The target was septation protein SpoVG from Acetobacteraceae.

Target sequence: MKAPLIERVVVKVIDRDLAFVELRLPGVLLKGMRAHRKSDGSVFLQPPTREGSDGRFWPLYTLQPGIAEAAVRAVRAQWSLADQHGLRGYI

Starting nanobody, numbered sequentially along the chain: QVQLQESGGGLVQAGGSLRLSCVASGRTISDDIVVWFRQAPGKERKFVAAIDDEGAYYAESVKGRFTISRDNAKNTVHLQMNSLKPEDTAVYYCHSSRMGDTEGYWGKGTQVTVSS

The predicted pose of the binder on its target:
């Protein structure tokens, strides 16, 4: 099995704990993803969700762990750059 | 020339409600990420709520009390603020941009003051 490549990660850092993310994979552009940063600096990704008829929220897509790990690394790098510029580095 | 204008602020007692509007001109914002921020005197600007094509997102401190919505026919985004607390006192700003843009557009702000 061949590990998928991320062609591009686009990150818009909103605040210290929130960013919006798009991922370009071969043949597909994944939109609507959010990234959250906890106080310990760890980052997790949240795809867009929709509420089902039962009131529960379901993700519109799920990333394989290898892609998710690579995306988190890219998002953390962009957040670190934004931090260096303070509020001017955020939206 | 792009302009964002907030309105709907004012003075309200704790527990009350306000509805803010952010009206855009010179640009259609239906495809933008629109974000509400607030800034209290002497404090950093803080995220409040955001909306894009995929949904809405809220700061934990306002979740369940505030609702962001979009009226594309009027090129407007609203922030419905319920169960207001003195801690919500701030100047509220809207910001609009698209994914991939390096810069966006800011409104001038509207004052919200919540008295105890």
């Amino acid at each position: 099995m061949k590990a998928p490549l991320i062609e591009r990660v686009v990150v818009k850092v909103i605040d210290r704990d929130l960013a919006f993310v798009e991922l370009r994979l071969p043949g597909v552009l994944l939109k609507g993803m959010r990234a959250h940063r906890k106080s310990d600096g760890s980052v997790f990704l949240q795809p867009p969700t929709r509420e089902g008829s039962d009131g529960r929220f379901w993700p519109l897509y799920t990333l394989q762990p290898g892609i998710a790990e690579a995306a988190v690394r890219a998002v953390r790098a962009q957040w670190s750059l934004a931090d260096q510029h303070g509020l001017r580095g955020y939206i | 020339q792009v302009q964002l204008q907030e309105s709907g602020g004012g003075l309200v007692q704790a527990g009350g409600s306000l509805r803010l509007s952010c009206v855009a001109s010179g640009r259609t914002i239906s495809d933008d990420i629109v974000v509400w921020f607030r800034q209290a005197p002497g404090k950093e600007r803080k995220f409040v709520a955001a909306i894009d094509d995929e949904g809405a997102y809220y700061a934990e401190s306002v979740k369940g009390r505030f609702t962001i919505s979009r009226d594309n026919a009027k090129n407007t985004v609203h922030l419905q603020m319920n169960s207001l607390k003195p801690e919500d006192t701030a100047v509220y700003y809207c910001h609009s941009s698209r994914m991939g843009d390096t810069e966006g557009y800011w409104g001038k702000g509207t004052q919200v003051t919540v008295s105890s």

All structures and effects on binding were computed rather than measured.

## Design 1

Gly100 to Leu, in the binder's CDR3, was predicted to leave binding about the same. Glycine had only grazed target Val10, whereas leucine packed against it, but binder Asp52 lost its salt bridge to target Arg34. The gain and loss may have offset each other. The starting nanobody remained the current lead.

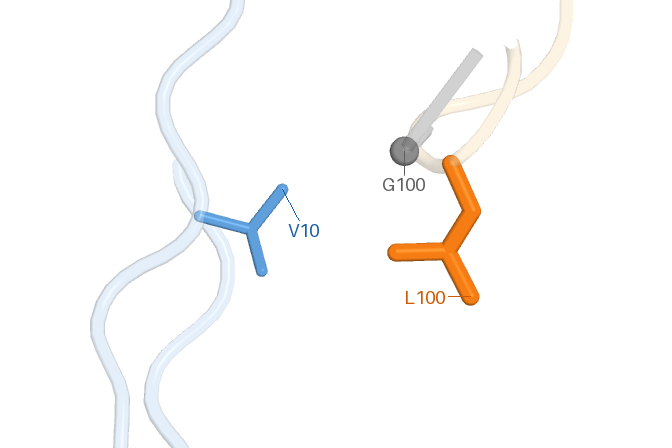
Gly100 to Leu beside target Val10, with the old side chain in gray, the new one in orange and target residues in blue. The close-ups each come from a single predicted structure, whose polar contacts are dashed; a bond that most other predictions lack is treated as absent in the text.

## Design 2

Ile33 to His, Asp52 to Asn, Gly55 to Ala and Ser97 to Thr were together computed to be strongly unfavorable. No reliable complex emerged. In the current lead, Ile33 and Asp52 lay against target Phe20, Asp52 and the Gly55 backbone bonded to target Arg34, and Ser97 made only light contact. Adding polarity beside the phenyl ring and neutralizing the aspartate were plausible costs, though neither was isolated.

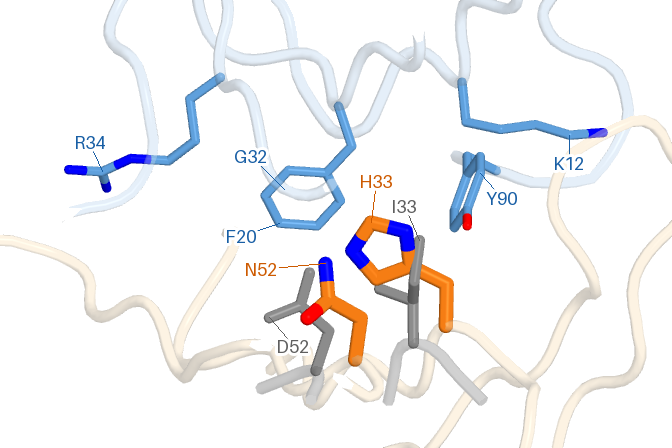
Ile33 to His and Asp52 to Asn, with target Lys12, Phe20 and Arg34.

## Design 3

Combining Ala50 to Asp, Tyr57 to Asp, Arg98 to Tyr and Asp101 to Ala was predicted to weaken binding greatly. Previously, Ala50 had touched target Phe20, Tyr57 had covered target Leu18 and His36, and Arg98 and Asp101 had made backbone hydrogen bonds to target Lys12. The variant could not be placed with confidence. One possible cost was the charge at position 50, since an aromatic face poorly replaces the water around a carboxylate.

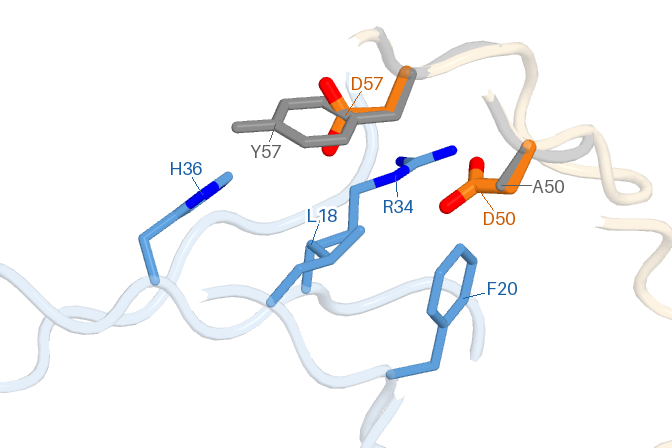
Tyr57 to Asp and Ala50 to Asp, laid onto the earlier pose, with target Leu18, Phe20, Arg34 and His36.

## Design 4

With Met99 to Tyr alone, the nanobody was predicted to bind far worse. This CDR3 methionine had nestled among target Val10, Lys12, Phe20, Val21 and Glu22, and its replacement gave no dependable pose. A flexible, unbranched side chain can adapt to an uneven strand surface, where tyrosine's rigid ring and hydroxyl probably fitted poorly.

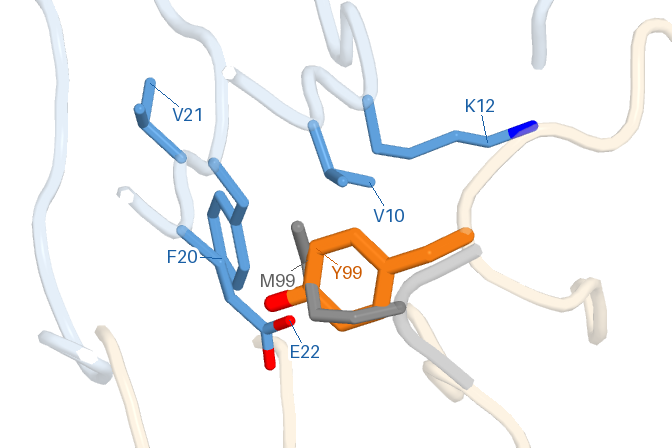
Met99 to Tyr among target Val10, Lys12, Phe20, Val21 and Glu22.

## Design 5

The predicted effect of Ala50 to Gly, Tyr57 to Gly and Asp101 to Tyr was strongly negative. Gly50 no longer reached target Phe20, and Gly57 exchanged packing on target Leu18 and His36 for faint contacts. Tyr101 kept the backbone hydrogen bond to target Lys12, although binder Arg98 lost its own. The glycines may have both removed packing surface and loosened CDR2.

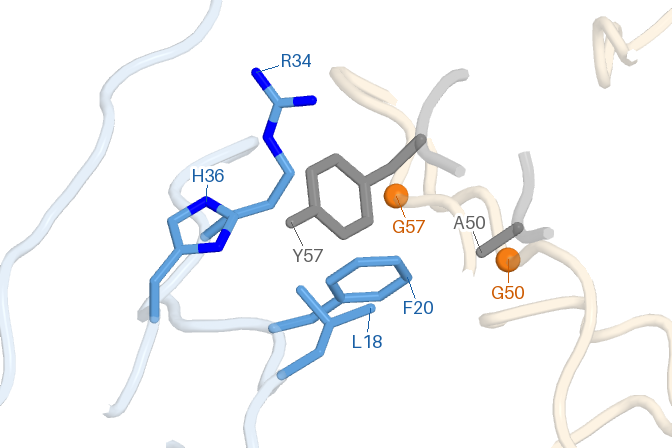
Tyr57 to Gly and Ala50 to Gly, with target Leu18, Phe20, Arg34 and His36.

## Design 6

Ala50 to Ser, Ser97 to Arg, Gly100 to Ala and Asp101 to Ser were predicted to weaken binding sharply. No trustworthy pose was found, leaving only the old contacts as a guide. Ser97 had sat near target Lys12 and Ile91, so arginine might have met a like charge, while Ser50 would have brought a hydroxyl toward target Phe20.

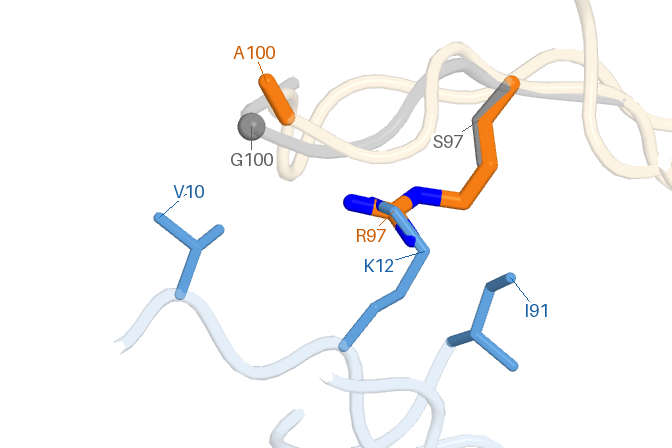
Ser97 to Arg and Gly100 to Ala, laid onto the earlier pose, with target Val10, Lys12 and Ile91.

## Design 7

Glu54 to Gly, Gly55 to Ser and Asp101 to Thr were computed to be unfavorable. Position 54 gave up packing on target Gly32 and Pro48 and a salt bridge to target Arg50. Positions 55 and 101 lost their backbone hydrogen bonds to target Arg34 and Lys12, respectively. The pose shifted and binder Asp52 also lost its salt bridge, suggesting that these polar contacts had helped align the loops.

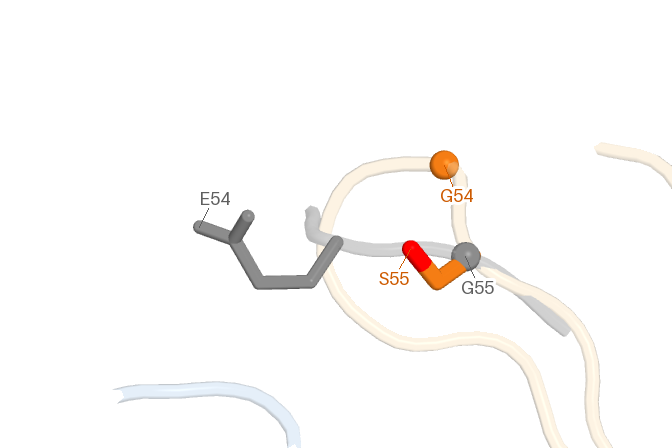
Glu54 to Gly and Gly55 to Ser, with the old binder laid onto the new pose and no target residue close enough to draw.

## Design 8

Glu54 to Ala, Ser97 to Phe and Gly100 to Ser were computed to be favorable. Where Ser97 had only skimmed the target, Phe97 packed against its Lys12, Ile14, Phe20 and Ile91. An aromatic ring suits such a patch, including the hydrocarbon stem of lysine. Ser100 made no steady contact, and the salt bridges from binder positions 52 and 54 disappeared. The new packing probably outweighed those losses, although Phe97 was not tested alone. This design became the current lead, carrying all three substitutions forward.

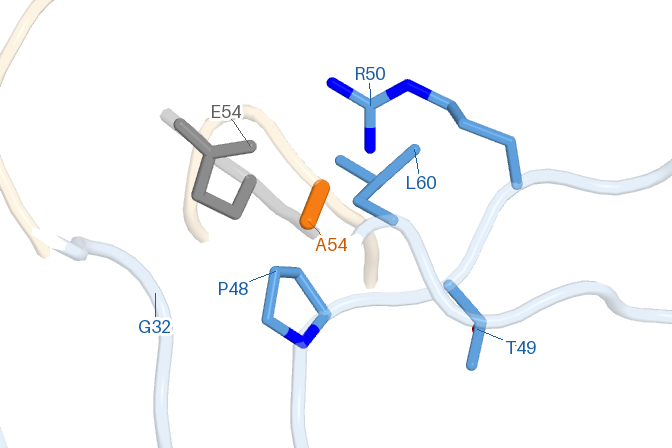
Glu54 to Ala, with target Gly32, Pro48, Thr49 and Arg50.

## Design 9

Ala54 to Glu, a reversion in CDR2, was predicted to strengthen binding. Alanine had lightly touched target Pro48 and Thr49. The longer, acidic glutamate packed against target Arg34 and Pro48, hydrogen-bonded to the target's Thr49 backbone and paired with its Arg50. Binder Asp52 also regained its salt bridge. An acid evidently suited this basic neighborhood. The design became the current lead, differing from the start only by Phe97 and Ser100.

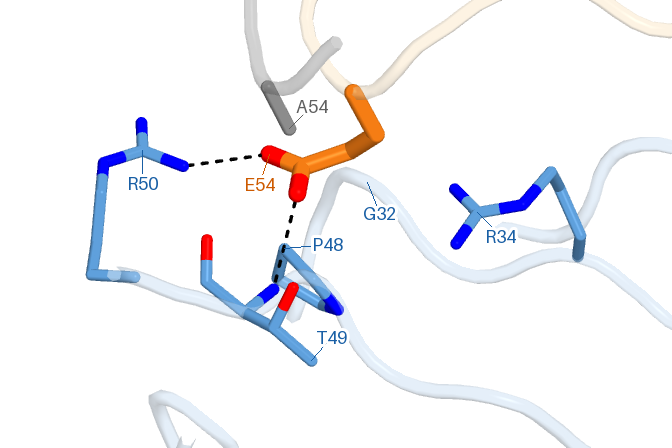
Ala54 to Glu, with target Arg34, Pro48, Thr49 and Arg50.

## Design 10

A design with Asp52 to Glu, Tyr57 to Gln and Phe97 to Pro was predicted to bind much worse. It adopted a different pose, in which Glu52 paired with target Lys12 instead of Arg34 and approached the like charge of target Glu22. Gln57 kept a hydrogen bond to target Arg34, but Pro97 retained little of the ring's packing. Proline's constrained backbone may also have distorted CDR3.

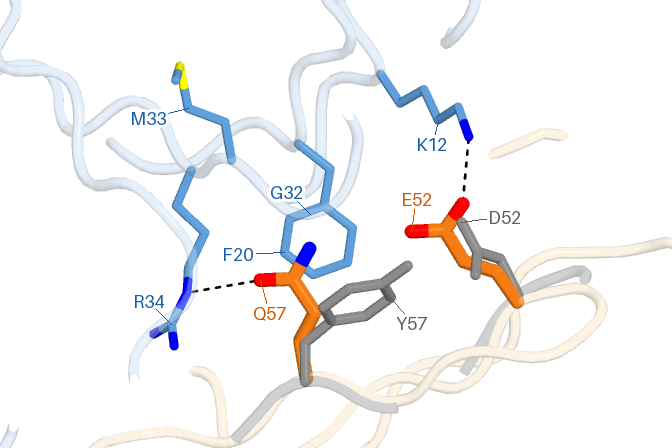
Tyr57 to Gln and Asp52 to Glu, with the old binder laid onto the new pose, near target Lys12, Phe20 and Arg34.

## Design 11

For Ile33 to Val, Tyr57 to Leu and Phe97 to Thr, the predicted effect was strongly negative. Val33 still rested on target Phe20. Leu57 packed against target Leu18 and Arg34 but lacked tyrosine's hydrogen bond to the arginine. Thr97 reached target Ile91 while losing Lys12 and Ile14. The smaller side chain at 97 and the lost polar contact at 57 were the likelier causes.

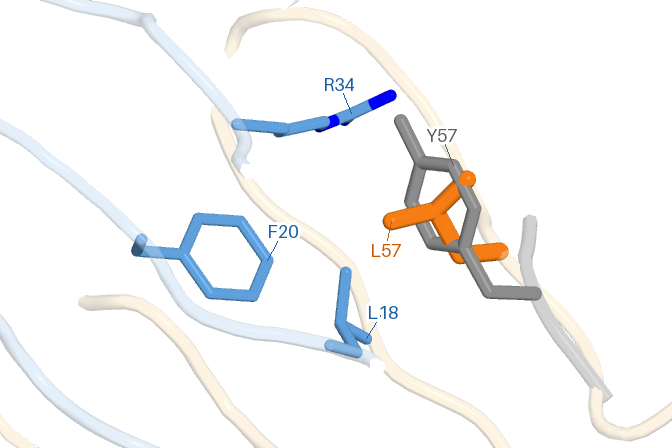
Tyr57 to Leu, with target Leu18, Phe20 and Arg34.

## Design 12

Asp52 to Tyr, Glu54 to Gln, Phe97 to Tyr and Arg98 to Met were predicted to weaken binding greatly. Replacing both acids removed the salt bridges to target Arg34 and Arg50. Tyr97 kept target Lys12 but lost Ile14 and Ile91, perhaps because its hydroxyl was awkward in that nonpolar patch. Position 98 stayed marginal to the interface.

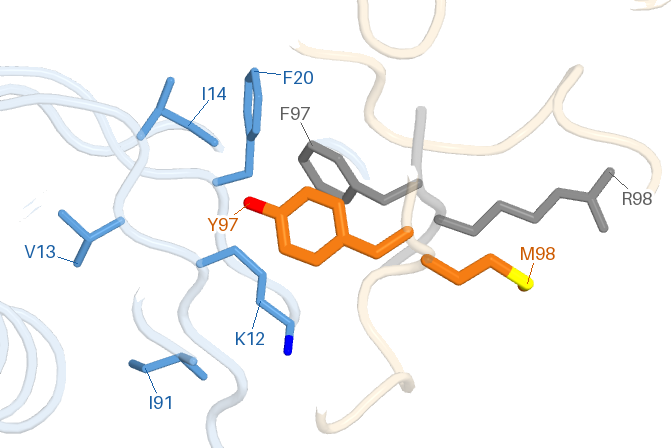
Phe97 to Tyr and Arg98 to Met, with target Lys12, Ile14, Phe20 and Ile91.

## Design 13

The combination of Asp52 to Ile, Tyr57 to Ala, Phe97 to Leu and Asp101 to Arg was computed to be highly unfavorable. Ile52 kept contact with target Phe20, but neither it nor Ala57 preserved the polar bonds to target Arg34. Arg101 retained the backbone hydrogen bond to target Lys12. Leu97 merely brushed that lysine, suggesting that reach and shape mattered at this position as well as hydrophobicity.

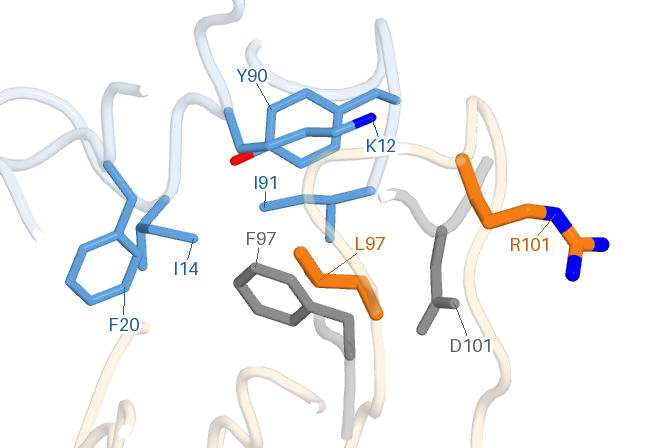
Phe97 to Leu and Asp101 to Arg, with target Lys12, Ile14, Phe20 and Ile91.

## Design 14

With Ile33 to Leu, Asp52 to Ile and Thr102 to Ser, the nanobody was predicted to bind worse. Leu33 and Ile52 both still met target Phe20, and Ser102 remained peripheral. The salt bridge from position 52 to target Arg34 was gone, and in the shifted pose binder Glu54 lost its packing on target Arg34 and Pro48. New salt bridges to target Arg16 and Lys31 apparently did not compensate.

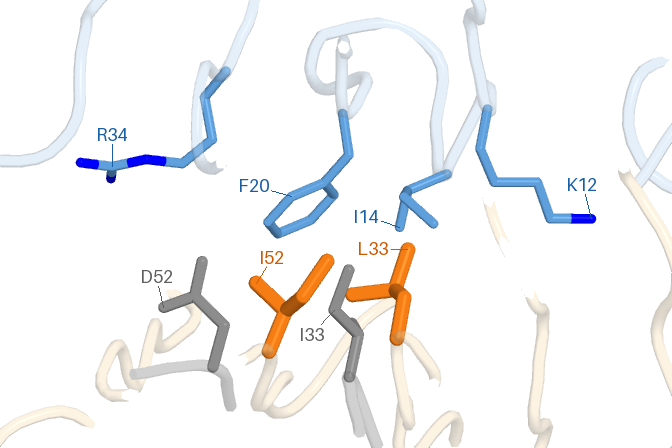
Ile33 to Leu and Asp52 to Ile, with target Lys12, Ile14, Phe20 and Arg34.

## Design 15

Ala50 to Val was computed to be roughly neutral. The larger side chain turned a glancing contact with target Phe20 into packing, but binder Asp52 lost contact with that ring and binder Phe47 with target Leu18. Contacts seemed to be redistributed without a net gain, and the current lead kept alanine.

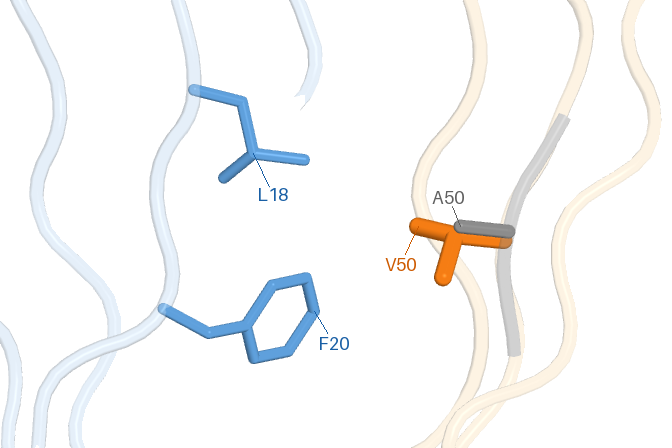
Ala50 to Val beside target Leu18 and Phe20.

## Design 16

Glu103 to Asp made no appreciable difference to predicted binding. Neither acid at this CDR3 position had a steady target contact, which probably explained the tolerance, although binder His95 lost its packing on target Ile91. The substitution was not carried forward.

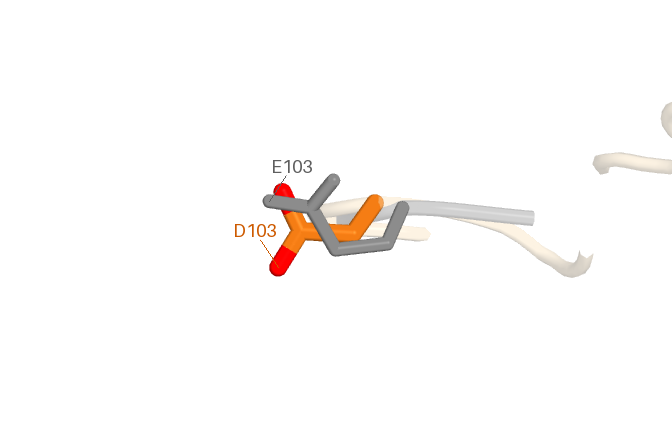
Glu103 to Asp, with no target residue close enough to draw.

## Design 17

The predicted effect of Ile33 to Val, Asp53 to Asn, Glu54 to Ala and Tyr57 to Asp was positive. Tyr57 had packed on target Phe20 and Arg34 and hydrogen-bonded to the latter. Asp57 instead lay against target Leu18 and Arg34 and joined binder Asp52 in salt-bridging that arginine. Val33 kept target Phe20, Asn53 stayed out of contact, and Ala54 packed on target Gly32 and Pro48 without glutamate's polar bonds.

The added charge pairing was a plausible source of the gain, but it was not isolated, and Asp57 had also appeared in the unfavorable Design 3 alongside different substitutions. All four substitutions passed into the current lead.

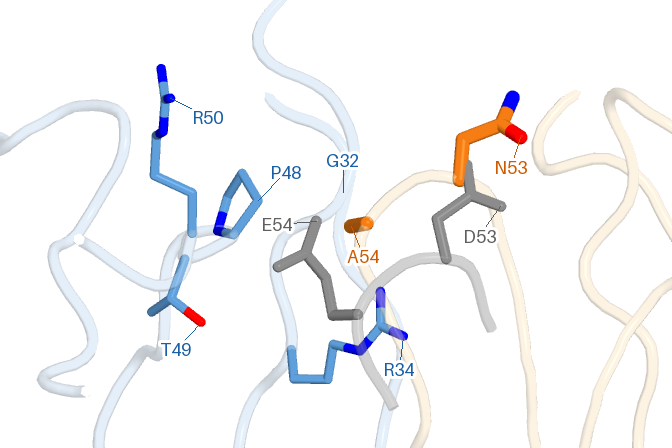
Glu54 to Ala and Asp53 to Asn, with target Gly32, Arg34, Pro48 and Arg50.

## Design 18

Ala56 to Glu, Phe97 to Met and Thr102 to Ala were predicted to leave binding essentially unchanged. Met97 lost target Ile14 but held Lys12 and Ile91, suggesting that a long, flexible nonpolar chain could do much of the ring's work. Positions 56 and 102 still only grazed target Arg34 and Lys12, respectively. The current lead was retained.

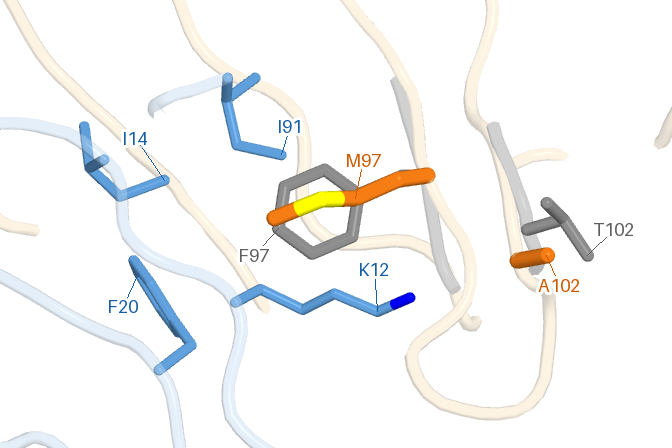
Phe97 to Met and Thr102 to Ala, with target Lys12, Ile14, Phe20 and Ile91.

## Design 19

Gly55 to Pro, Phe97 to Gly and Met99 to Phe were computed to be strongly unfavorable. Pro55 kept the backbone hydrogen bond to target Arg34, and Phe99 touched the same residues as methionine. Gly97, however, lost all steady contact, while binder Phe37 left target Ile14 and binder Ala54 left target Gly32 and Pro48. Emptying position 97 was the most apparent cost, though the other substitutions may have contributed. None was kept.

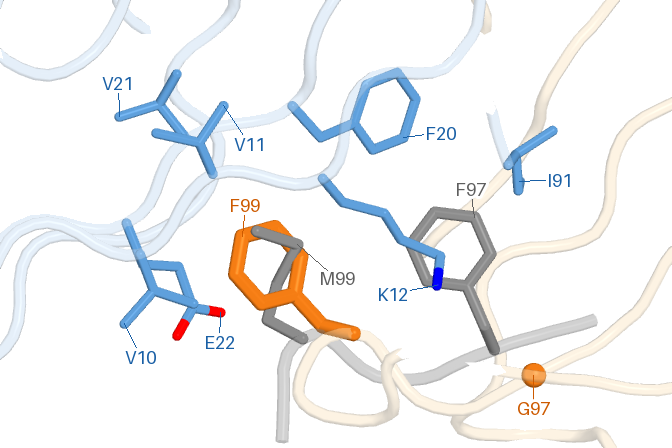
Met99 to Phe and Phe97 to Gly, with target Val10, Lys12, Phe20, Glu22 and Ile91.

## The final design

Design 17 was the best overall and was predicted to bind far better than the start, with a confidently modelled interface. It carried Ile33 to Val, Asp53 to Asn, Glu54 to Ala, Tyr57 to Asp, Ser97 to Phe and Gly100 to Ser.

Final sequence: QVQLQESGGGLVQAGGSLRLSCVASGRTISDDVVVWFRQAPGKERKFVAAIDNAGADYAESVKGRFTISRDNAKNTVHLQMNSLKPEDTAVYYCHSFRMSDTEGYWGKGTQVTVSS

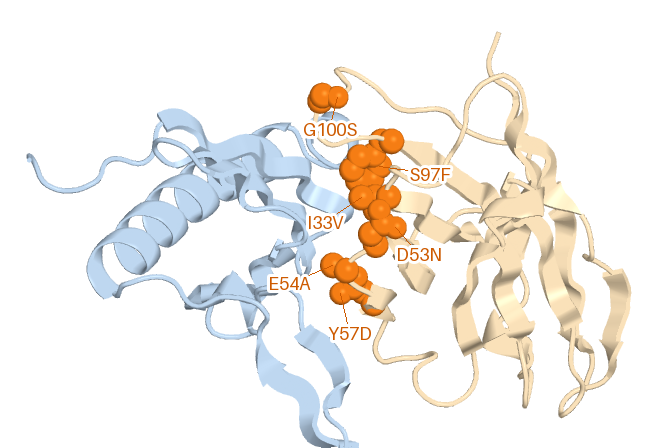
The whole final complex, with the target in pale blue, the binder in pale orange and side chains that differ from the start as orange spheres.

The predictions favored nonpolar cover for the target's strands and its Ile91. In CDR3, that meant Met99 against target Val10, Phe20 and their neighbors, and phenylalanine, or possibly methionine, at 97. Binder framework residues Phe37, Phe47 and Trp106 extended the cover over target Ile14, Leu18 and Ile91. Beside target Phe20, modest aliphatic side chains sufficed: valine or isoleucine at 33, and alanine or valine at 50.

They also favored CDR2 acids facing the target's arginines, with Asp52 and Asp57 around target Arg34. At 54, glutamate was predicted to bind better than alanine in the only direct comparison, even though the final design carried alanine. Backbone hydrogen bonds from binder Gly55 and Asp101 to target Arg34 and Lys12 completed the polar contacts.

The clearest thing to avoid was tyrosine at 99. With less certainty, because the substitutions came in groups, the predictions also argued against replacing Asp52, putting glycine or a polar residue at 50, and exchanging Phe97 for a shorter or more polar side chain.